Researcher: An arginine on a helix stands out at this site, on a FeoA-like domain protein from Thermoprotei. The binder is an antibody Fv.

Target: MRHEKREVRLSDVEEGRIYRIVRIEGTRMVRRRILDLGLLPGLKIKVVRRAPLKDPIEVVAKGNPISIRRAEASYVVLEEVEE

Starting Fv: VH: EVKLEESGGGLVQPGGSMKLSCAASGFTFSDYEMDWVRQSPEKGLEWVAEIQSKKHGGAIHYAESVKGRFTVSRDDSKSSVYLQMNSLRAEDTGIYYCSGRQLDYWGQGTLVTVSA VL: QVVLTQSPGIMSASPGEKVTITCSASSSVLPIYWFQQKPGTSPKLWIYSTSLLMSGVPARFRGSGSGTSYSLTISRMEAEDAATYYCQQDGIYSATFGGGTKLEIK

Folding the sequences together gives this model.
């Protein structure tokens, strides 16, 4: 059975929904930076706020706020968490 | 089904050269980084080289033990990655694996023996 | 320059025993990956991102840890679990493997 799970990038996600990190893309250096922020595959995250004029994106993972630039967020691949 | 198939291994004298090939199928090869990893009884698994996808800049990195002697390349039109090995030493002996998608996919390996 | 040190290098376990294999890092790493390799075969990615079992990996396997200390645990050893297990981490420009732990069935 194959799930037709919708993959989205963290850069494109709207506030309020919960997602699971599926993988981090990009060069080894970019992946290391994103992982060092605490954005690990398997974690559930929620986008909680974006400043109207600003770019970083703020998310919560395991109750911890994490700020990530939109350009780097484009490498974070998510799937929706349902049920 | 994902398949990676290495070829080109064999016996070579110290100081010699050899080129390994890896043909890939079953996934969008051009999207992913590819790696070479080798294995010997004495050292276990040892990462050798990486070549990143073109869409992520195509960066190439080598283990210090092979830098300057080995050259990795890729041909996306043939879904293939290559390892040119020059100035081979006895310590380069081992099974050479092609691996992809962040070490998720592995071929069967090809044996390289560097011996007089 | 991260060094991964696995312990033990070799161990045996009887069917049904709990098995714990450790991976210590010379500096803080996260995540760690685990590979299983049986003789005559290629390594298989077994545990992704410290704790996520790859498809087809039995639920008796568990990965855990943070910082410099990580482990792979088998809740009840089975004969098919006999293999060599490697931990691995990614640096900025490289990858590093541990020395391996050979797990044998008694």
């Amino acid at each position: 059975m194959r799930h037709e799970k919708r993959e989205v990038r963290l850069s494109d996600v709207e506030e309020g929904r919960i997602y699971r990190i599926v993988r981090i893309e990009g060069t080894r250096m970019v992946r290391r930076r994103i992982l060092d922020l605490g954005l690990l595959p398997g974690l559930k995250i929620k986008v909680v706020r974006r400043a109207p004029l600003k770019d970083p994106i703020e998310v919560v993972a395991k109750g911890n706020p994490i700020s990530i630039r939109r350009a780097e967020a484009s490498y974070v691949v998510l799937e929706e968490v349902e049920e | 089904e994902v398949k990676l198939e290495e070829s080109g291994g064999g016996l070579v004298q110290p100081g010699g050269s050899m080129k390994l090939s890896c043909a890939a199928s079953g996934f969008t090869f051009s999207d992913y980084e590819m790696d070479w990893v080798r294995q010997s009884p004495e050292k276990g698994l040892e990462w050798v080289a990486e070549i990143q996808s073109k869409k992520h800049g195509g960066a190439i990195h080598y283990a210090e033990s092979v830098k300057g002697r080995f050259t990795v390349s890729r041909d996306d039109s043939k879904s293939s990655v290559y390892l040119q090995m020059n100035s081979l030493r006895a310590e380069d002996t081992g099974i050479y694996y092609c691996s992809g998608r962040q070490l998720d996919y592995w071929g069967q390996g090809t044996l390289v023996t560097v011996s007089a | 320059q991260v060094v991964l040190t696995q312990s033990p290098g070799i161990m045996s376990a009887s069917p049904g025993e709990k098995v714990t294999i450790t991976c210590s890092a010379s500096s803080s790493v996260l995540p760690i990956y685990w590979f299983q390799q049986k003789p005559g075969t290629s390594p298989k990615l077994w545990i992704y991102s410290t704790s996520l079992l790859m498809s087809g990996v039995p639920a008796r396997f568990r990965g855990s840890g943070s910082g410099t200390s990580y482990s792979l645990t088998i809740s009840r050893m089975e004969a098919e679990d006999a293999a060599t297990y490697y931990c691995q981490q990614d640096g900025i420009y490289s990858a590093t493997f541990g020395g391996g732990t050979k797990l044998e069935i008694k």

How do they meet?

Modeller: That arginine, target R28, forms salt bridges with heavy-chain D35 and E50 and light-chain D90, numbering sequentially along each chain. The light chain also covers target M29, L35, L40 and P41. All structures and outcomes here are computed, not measured, with each effect drawn from comparing predicted interfaces.

Researcher: What does light-chain I92T do, in CDR-L3?

Modeller: It outperforms the starting design in silico and becomes the incumbent. Threonine is smaller and more polar, yet like isoleucine it rests against target M29 and makes a backbone-to-backbone hydrogen bond with it. The contacts leave the gain unexplained.

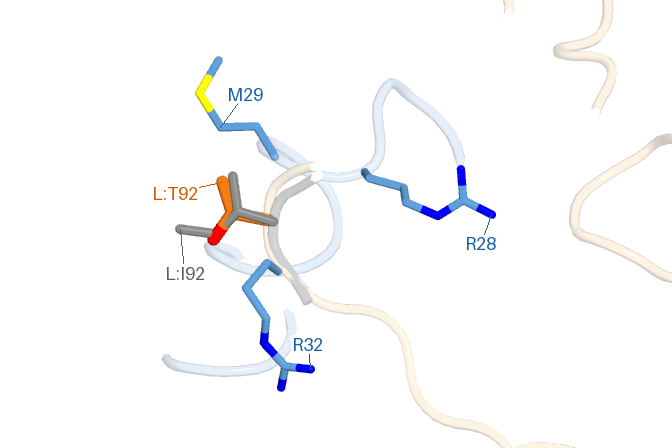
Light-chain I92T beside target R28, M29 and R32, with the old side chain gray, the new one orange and target residues blue. Here and below, any dashes link polar atoms that lie close in one sampled model; the text counts only contacts that most of the models share.

Researcher: And heavy-chain D35W, in CDR-H1, with light-chain T92W?

Modeller: This candidate underperforms the incumbent by far in silico, and has no reliable predicted placement. Tryptophan cannot replace the salt bridge from D35 to target R28, and either large ring might crowd the interface.

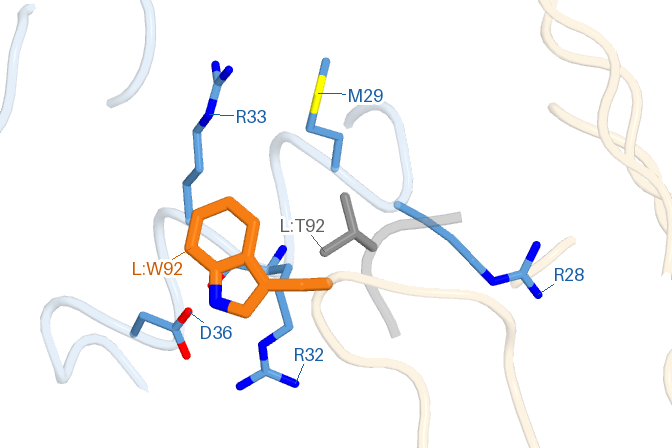
Light-chain T92W laid onto the incumbent's pose, near target R28, M29, R32 and D36.

Researcher: How about light-chain T92H and Y93V?

Modeller: Together they underperform heavily in silico. Both positions lay against target M29; now H92 only grazes R28, and V93 brushes R28 and M29. The backbone bond to M29 goes, as does heavy-chain E33's salt bridge to R28, suggesting a wider shift in the fit.

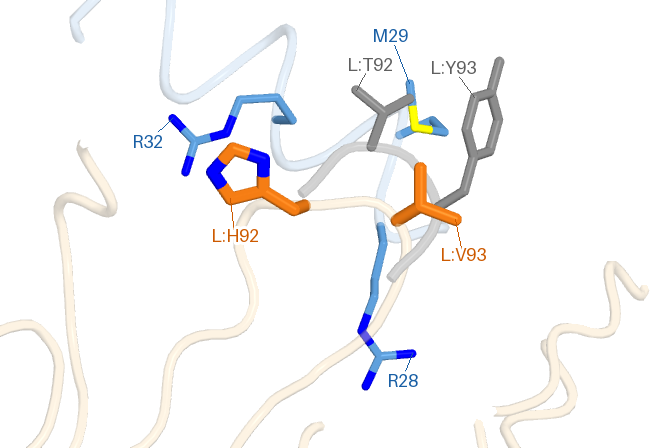
Light-chain T92H and Y93V with target R28, M29 and R32.

Researcher: What about light-chain T92E alone?

Modeller: In silico it roughly ties, so threonine stays. Glutamate keeps the backbone bond to target M29, while its packing moves from M29 to R32. An acid suits that neighbour in principle, but no salt bridge appears.

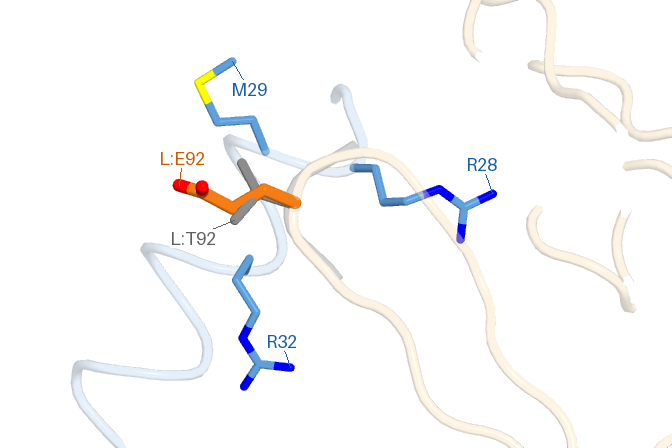
Light-chain T92E with target R28, M29 and R32.

Researcher: What follows from light-chain P31D, in CDR-L1, plus D90T?

Modeller: The pair badly underperforms in silico, leaving the binding mode uncertain. D90 had a salt bridge to target R28 and a backbone hydrogen bond to R32, while P31 touched L35. Removing a charge partner or putting an acid beside leucine could each be costly.

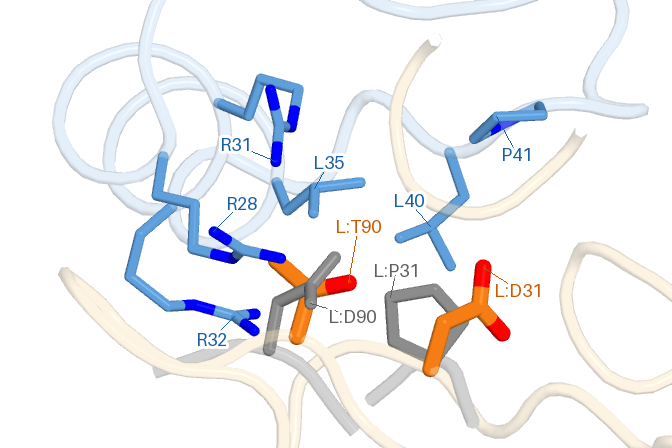
Light-chain D90T and P31D laid onto the incumbent's pose, near target R28, R31, R32 and L35.

Researcher: And heavy-chain E33N with light-chain P31Q?

Modeller: This candidate outperforms the incumbent in silico, and both mutations carry forward. In CDR-H1, E33's salt bridges to target R28 and R31 give way to a hydrogen bond from asparagine to the G26 backbone. Q31 keeps proline's contact with target L35. Perhaps R28 has enough acidic partners already, though neither mutation can be credited alone.

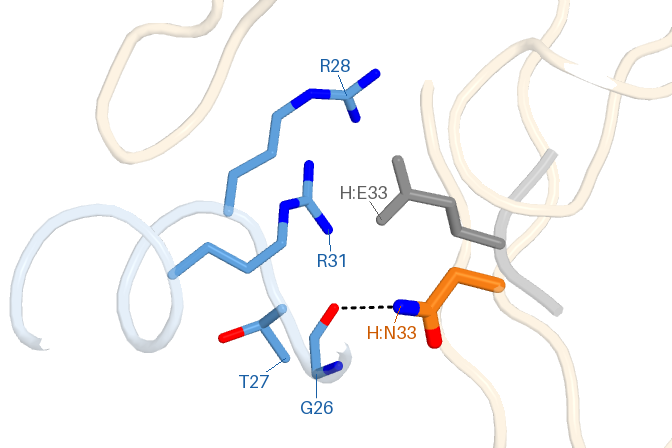
Heavy-chain E33N with target G26, T27, R28 and R31.

Researcher: How do light-chain Y48K and T92Y fare?

Modeller: They underperform by a wide margin in silico, with no dependable pose. Framework Y48 lay against target P41, and lysine lacks the flat face that suits a proline ring. Tyrosine may also be too bulky for threonine's place beside target M29.

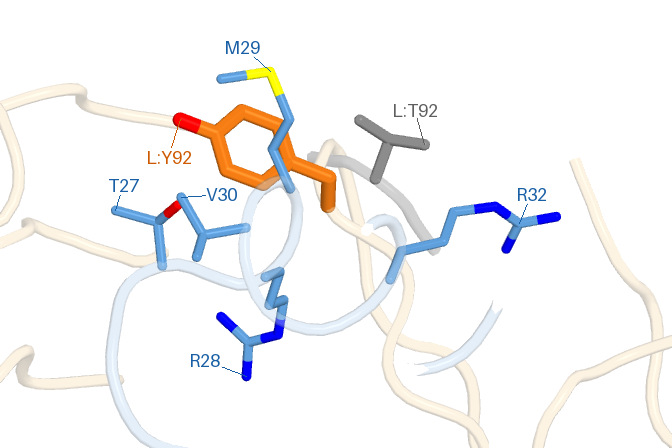
Light-chain T92Y laid onto the incumbent's pose, near target R28, M29 and R32.

Researcher: What of heavy-chain Q52N and H56D, in CDR-H2?

Modeller: The pair outperforms the incumbent in silico and replaces it. The shorter N52 still sits against target T27. Position 56 trades histidine's contact with target G26 for a hydrogen bond to Y75, whose hydroxyl suits a carboxylate. That bond plausibly helps, but the mutations are not tested apart.

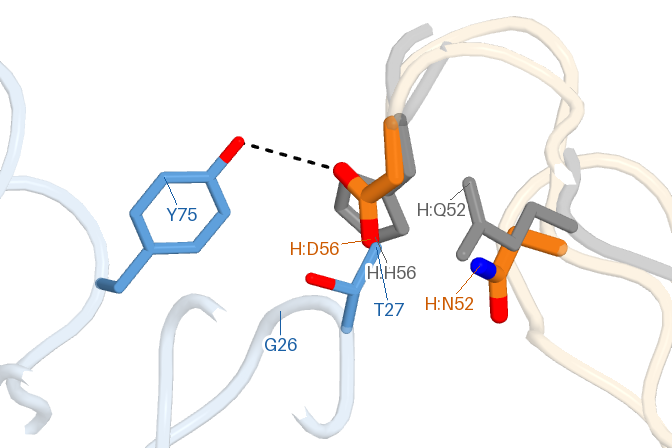
Heavy-chain H56D and Q52N with target G26, T27 and Y75.

Researcher: Does light-chain Y93F change anything?

Modeller: It comes out about level in silico and is not kept. Either ring lies against target M29, so the tyrosine hydroxyl seems dispensable.

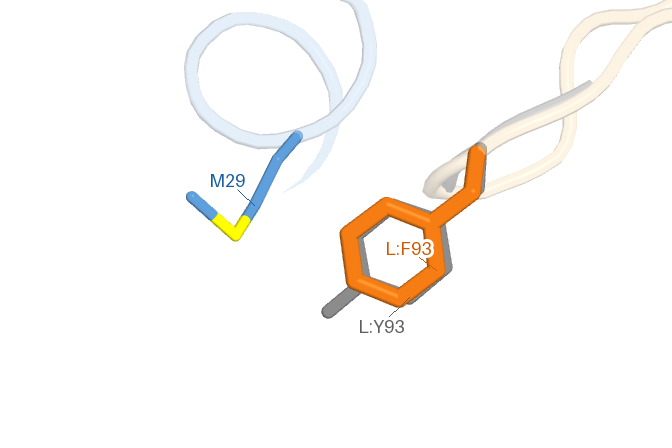
Light-chain Y93F beside target M29.

Researcher: And heavy-chain D56P with light-chain S94L?

Modeller: In silico they underperform severely, and the complex cannot be modelled with confidence. Proline cannot make aspartate's hydrogen bond to target Y75, and it constrains the loop. S94, in CDR-L3, had a backbone hydrogen bond to target R28 that a bulkier leucine might disturb.

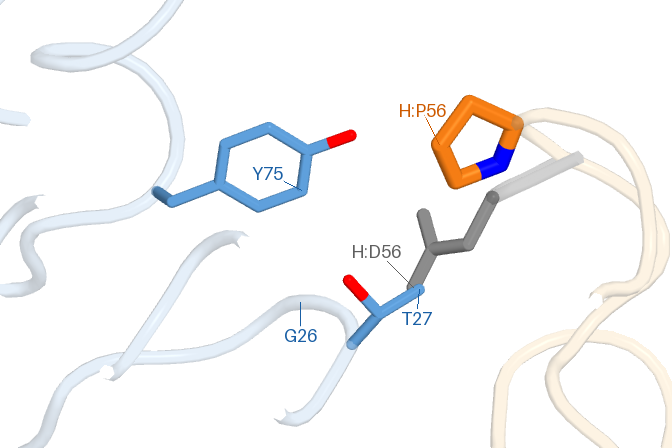
Heavy-chain D56P laid onto the incumbent's pose, near target G26, T27 and Y75.

Researcher: What happens with light-chain L30K, in CDR-L1?

Modeller: The result is essentially unchanged in silico, so leucine remains. Leucine touches target L35 and D36, whereas lysine keeps only L35. Its carbon chain probably substitutes for leucine's, while its charge forms no salt bridge with D36.

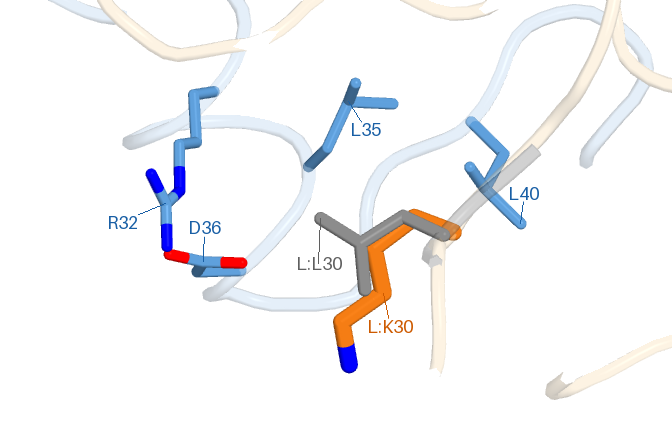
Light-chain L30K with target R32, L35, D36 and L40.

Researcher: How about heavy-chain N33L and light-chain S49N?

Modeller: That candidate greatly underperforms in silico, with no trustworthy arrangement of the chains. Leucine's side chain cannot hydrogen-bond to the target G26 backbone as asparagine does. In CDR-L2, S49 sat against target P41, where a larger residue may fit poorly.

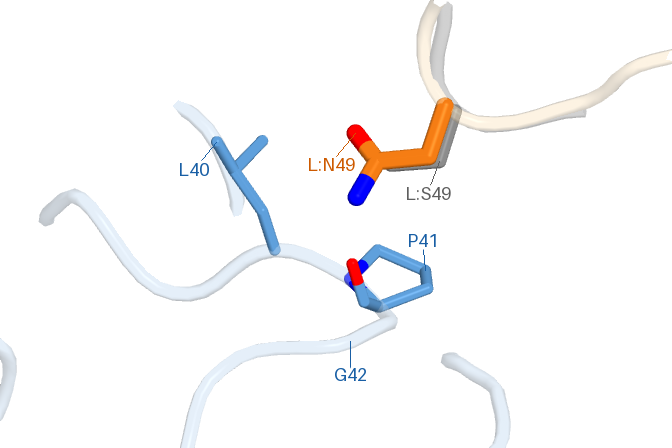
Light-chain S49N laid onto the incumbent's pose, near target L40, P41 and G42.

Researcher: And heavy-chain N33K with light-chain Y48R?

Modeller: They underperform sharply in silico. K33 loses the bond to target G26 and only skims R31. R48 leaves target P41 to lie against V22 and hydrogen-bond to its backbone. Heavy-chain D35 also loses its salt bridge to target R28, so added positive charge may unsettle this arginine-rich site.

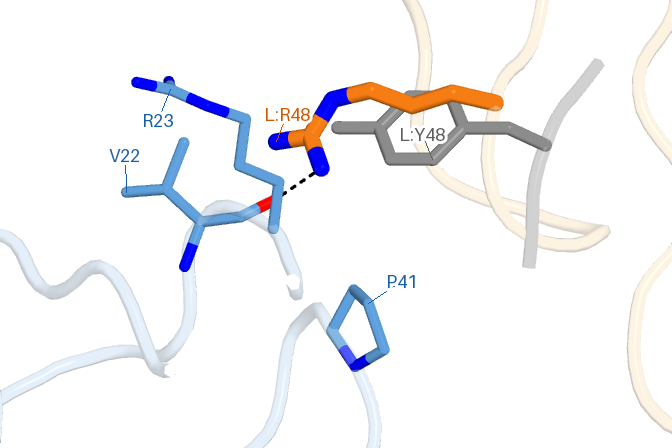
Light-chain Y48R with target V22, R23 and P41.

Researcher: What do light-chain G91D and T92D do?

Modeller: The incumbent outperforms them in silico. Position 91 goes from faint contact with target R28 and R32 to a backbone hydrogen bond with R32. D92, however, loses both the packing and the backbone bond with M29 and hardly reaches R32. Neither acid forms a salt bridge, and losing M29 may outweigh the new bond.

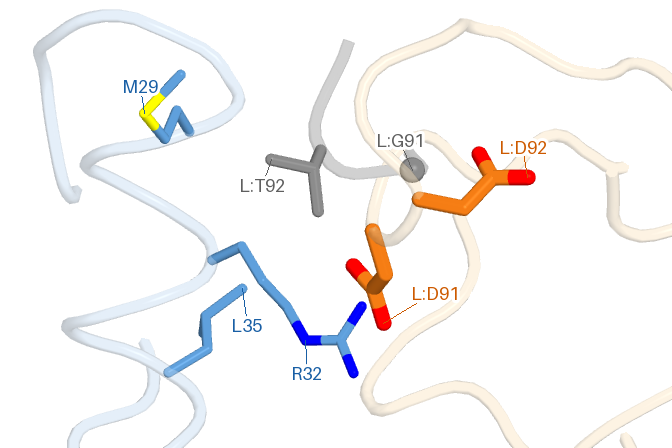
Light-chain T92D and G91D with target M29, R32 and L35.

Researcher: And heavy-chain R101D, in CDR-H3, with light-chain L30G?

Modeller: This candidate underperforms in silico. D101 swaps a like-charge approach to target R23 for a salt bridge with R31, which looks favorable. But glycine gives up leucine's packing against target L35 and D36 for only glancing contacts. That may be the cost, though R101D is never seen alone.

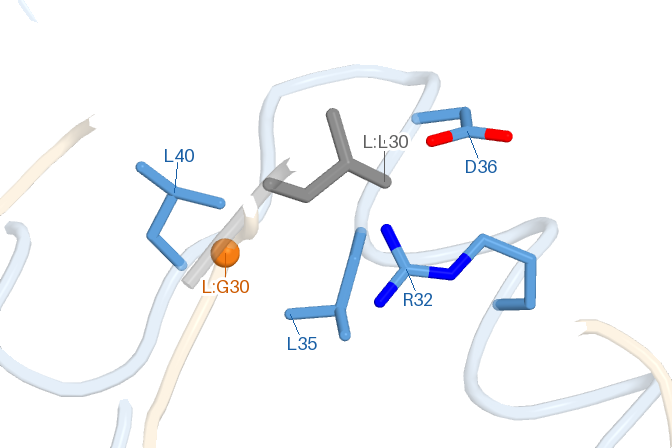
Light-chain L30G with target R32, L35, D36 and L40.

Researcher: Which design is best overall?

Modeller: The incumbent, carrying heavy-chain E33N, Q52N and H56D and light-chain P31Q and I92T. It far outperforms the start in silico, with a confidently predicted interface.

Its sequence: VH: EVKLEESGGGLVQPGGSMKLSCAASGFTFSDYNMDWVRQSPEKGLEWVAEINSKKDGGAIHYAESVKGRFTVSRDDSKSSVYLQMNSLRAEDTGIYYCSGRQLDYWGQGTLVTVSA VL: QVVLTQSPGIMSASPGEKVTITCSASSSVLQIYWFQQKPGTSPKLWIYSTSLLMSGVPARFRGSGSGTSYSLTISRMEAEDAATYYCQQDGTYSATFGGGTKLEIK

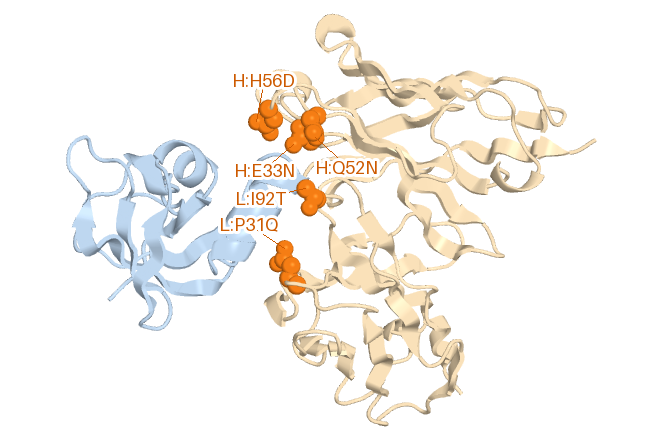
The whole final complex, target pale blue and binder pale orange, with side chains that differ from the start as orange spheres.

Researcher: What does this target want from a binder?

Modeller: The predictions favor acids around target R28, at heavy-chain 35 and 50 and light-chain 90. Along the neighbouring loop, they favor asparagines at heavy-chain 33 and 52, meeting target G26 and T27, with aspartate at 56 reaching Y75. Heavy-chain Q102 stays throughout, bonding to the target I24 backbone.

On the light chain, they favor threonine or glutamate at 92, keeping the backbone bond to target M29, and an aromatic ring at 93. Position 30 suits a side chain long enough to reach target L35, and Y48 and S49 cover target P41.

The changes to avoid are rings at light-chain 92, positive charge at light-chain 48 or heavy-chain 33, and removal of the acids at heavy-chain 35 or light-chain 90. Each warning comes from paired mutations, so individual blame remains an inference.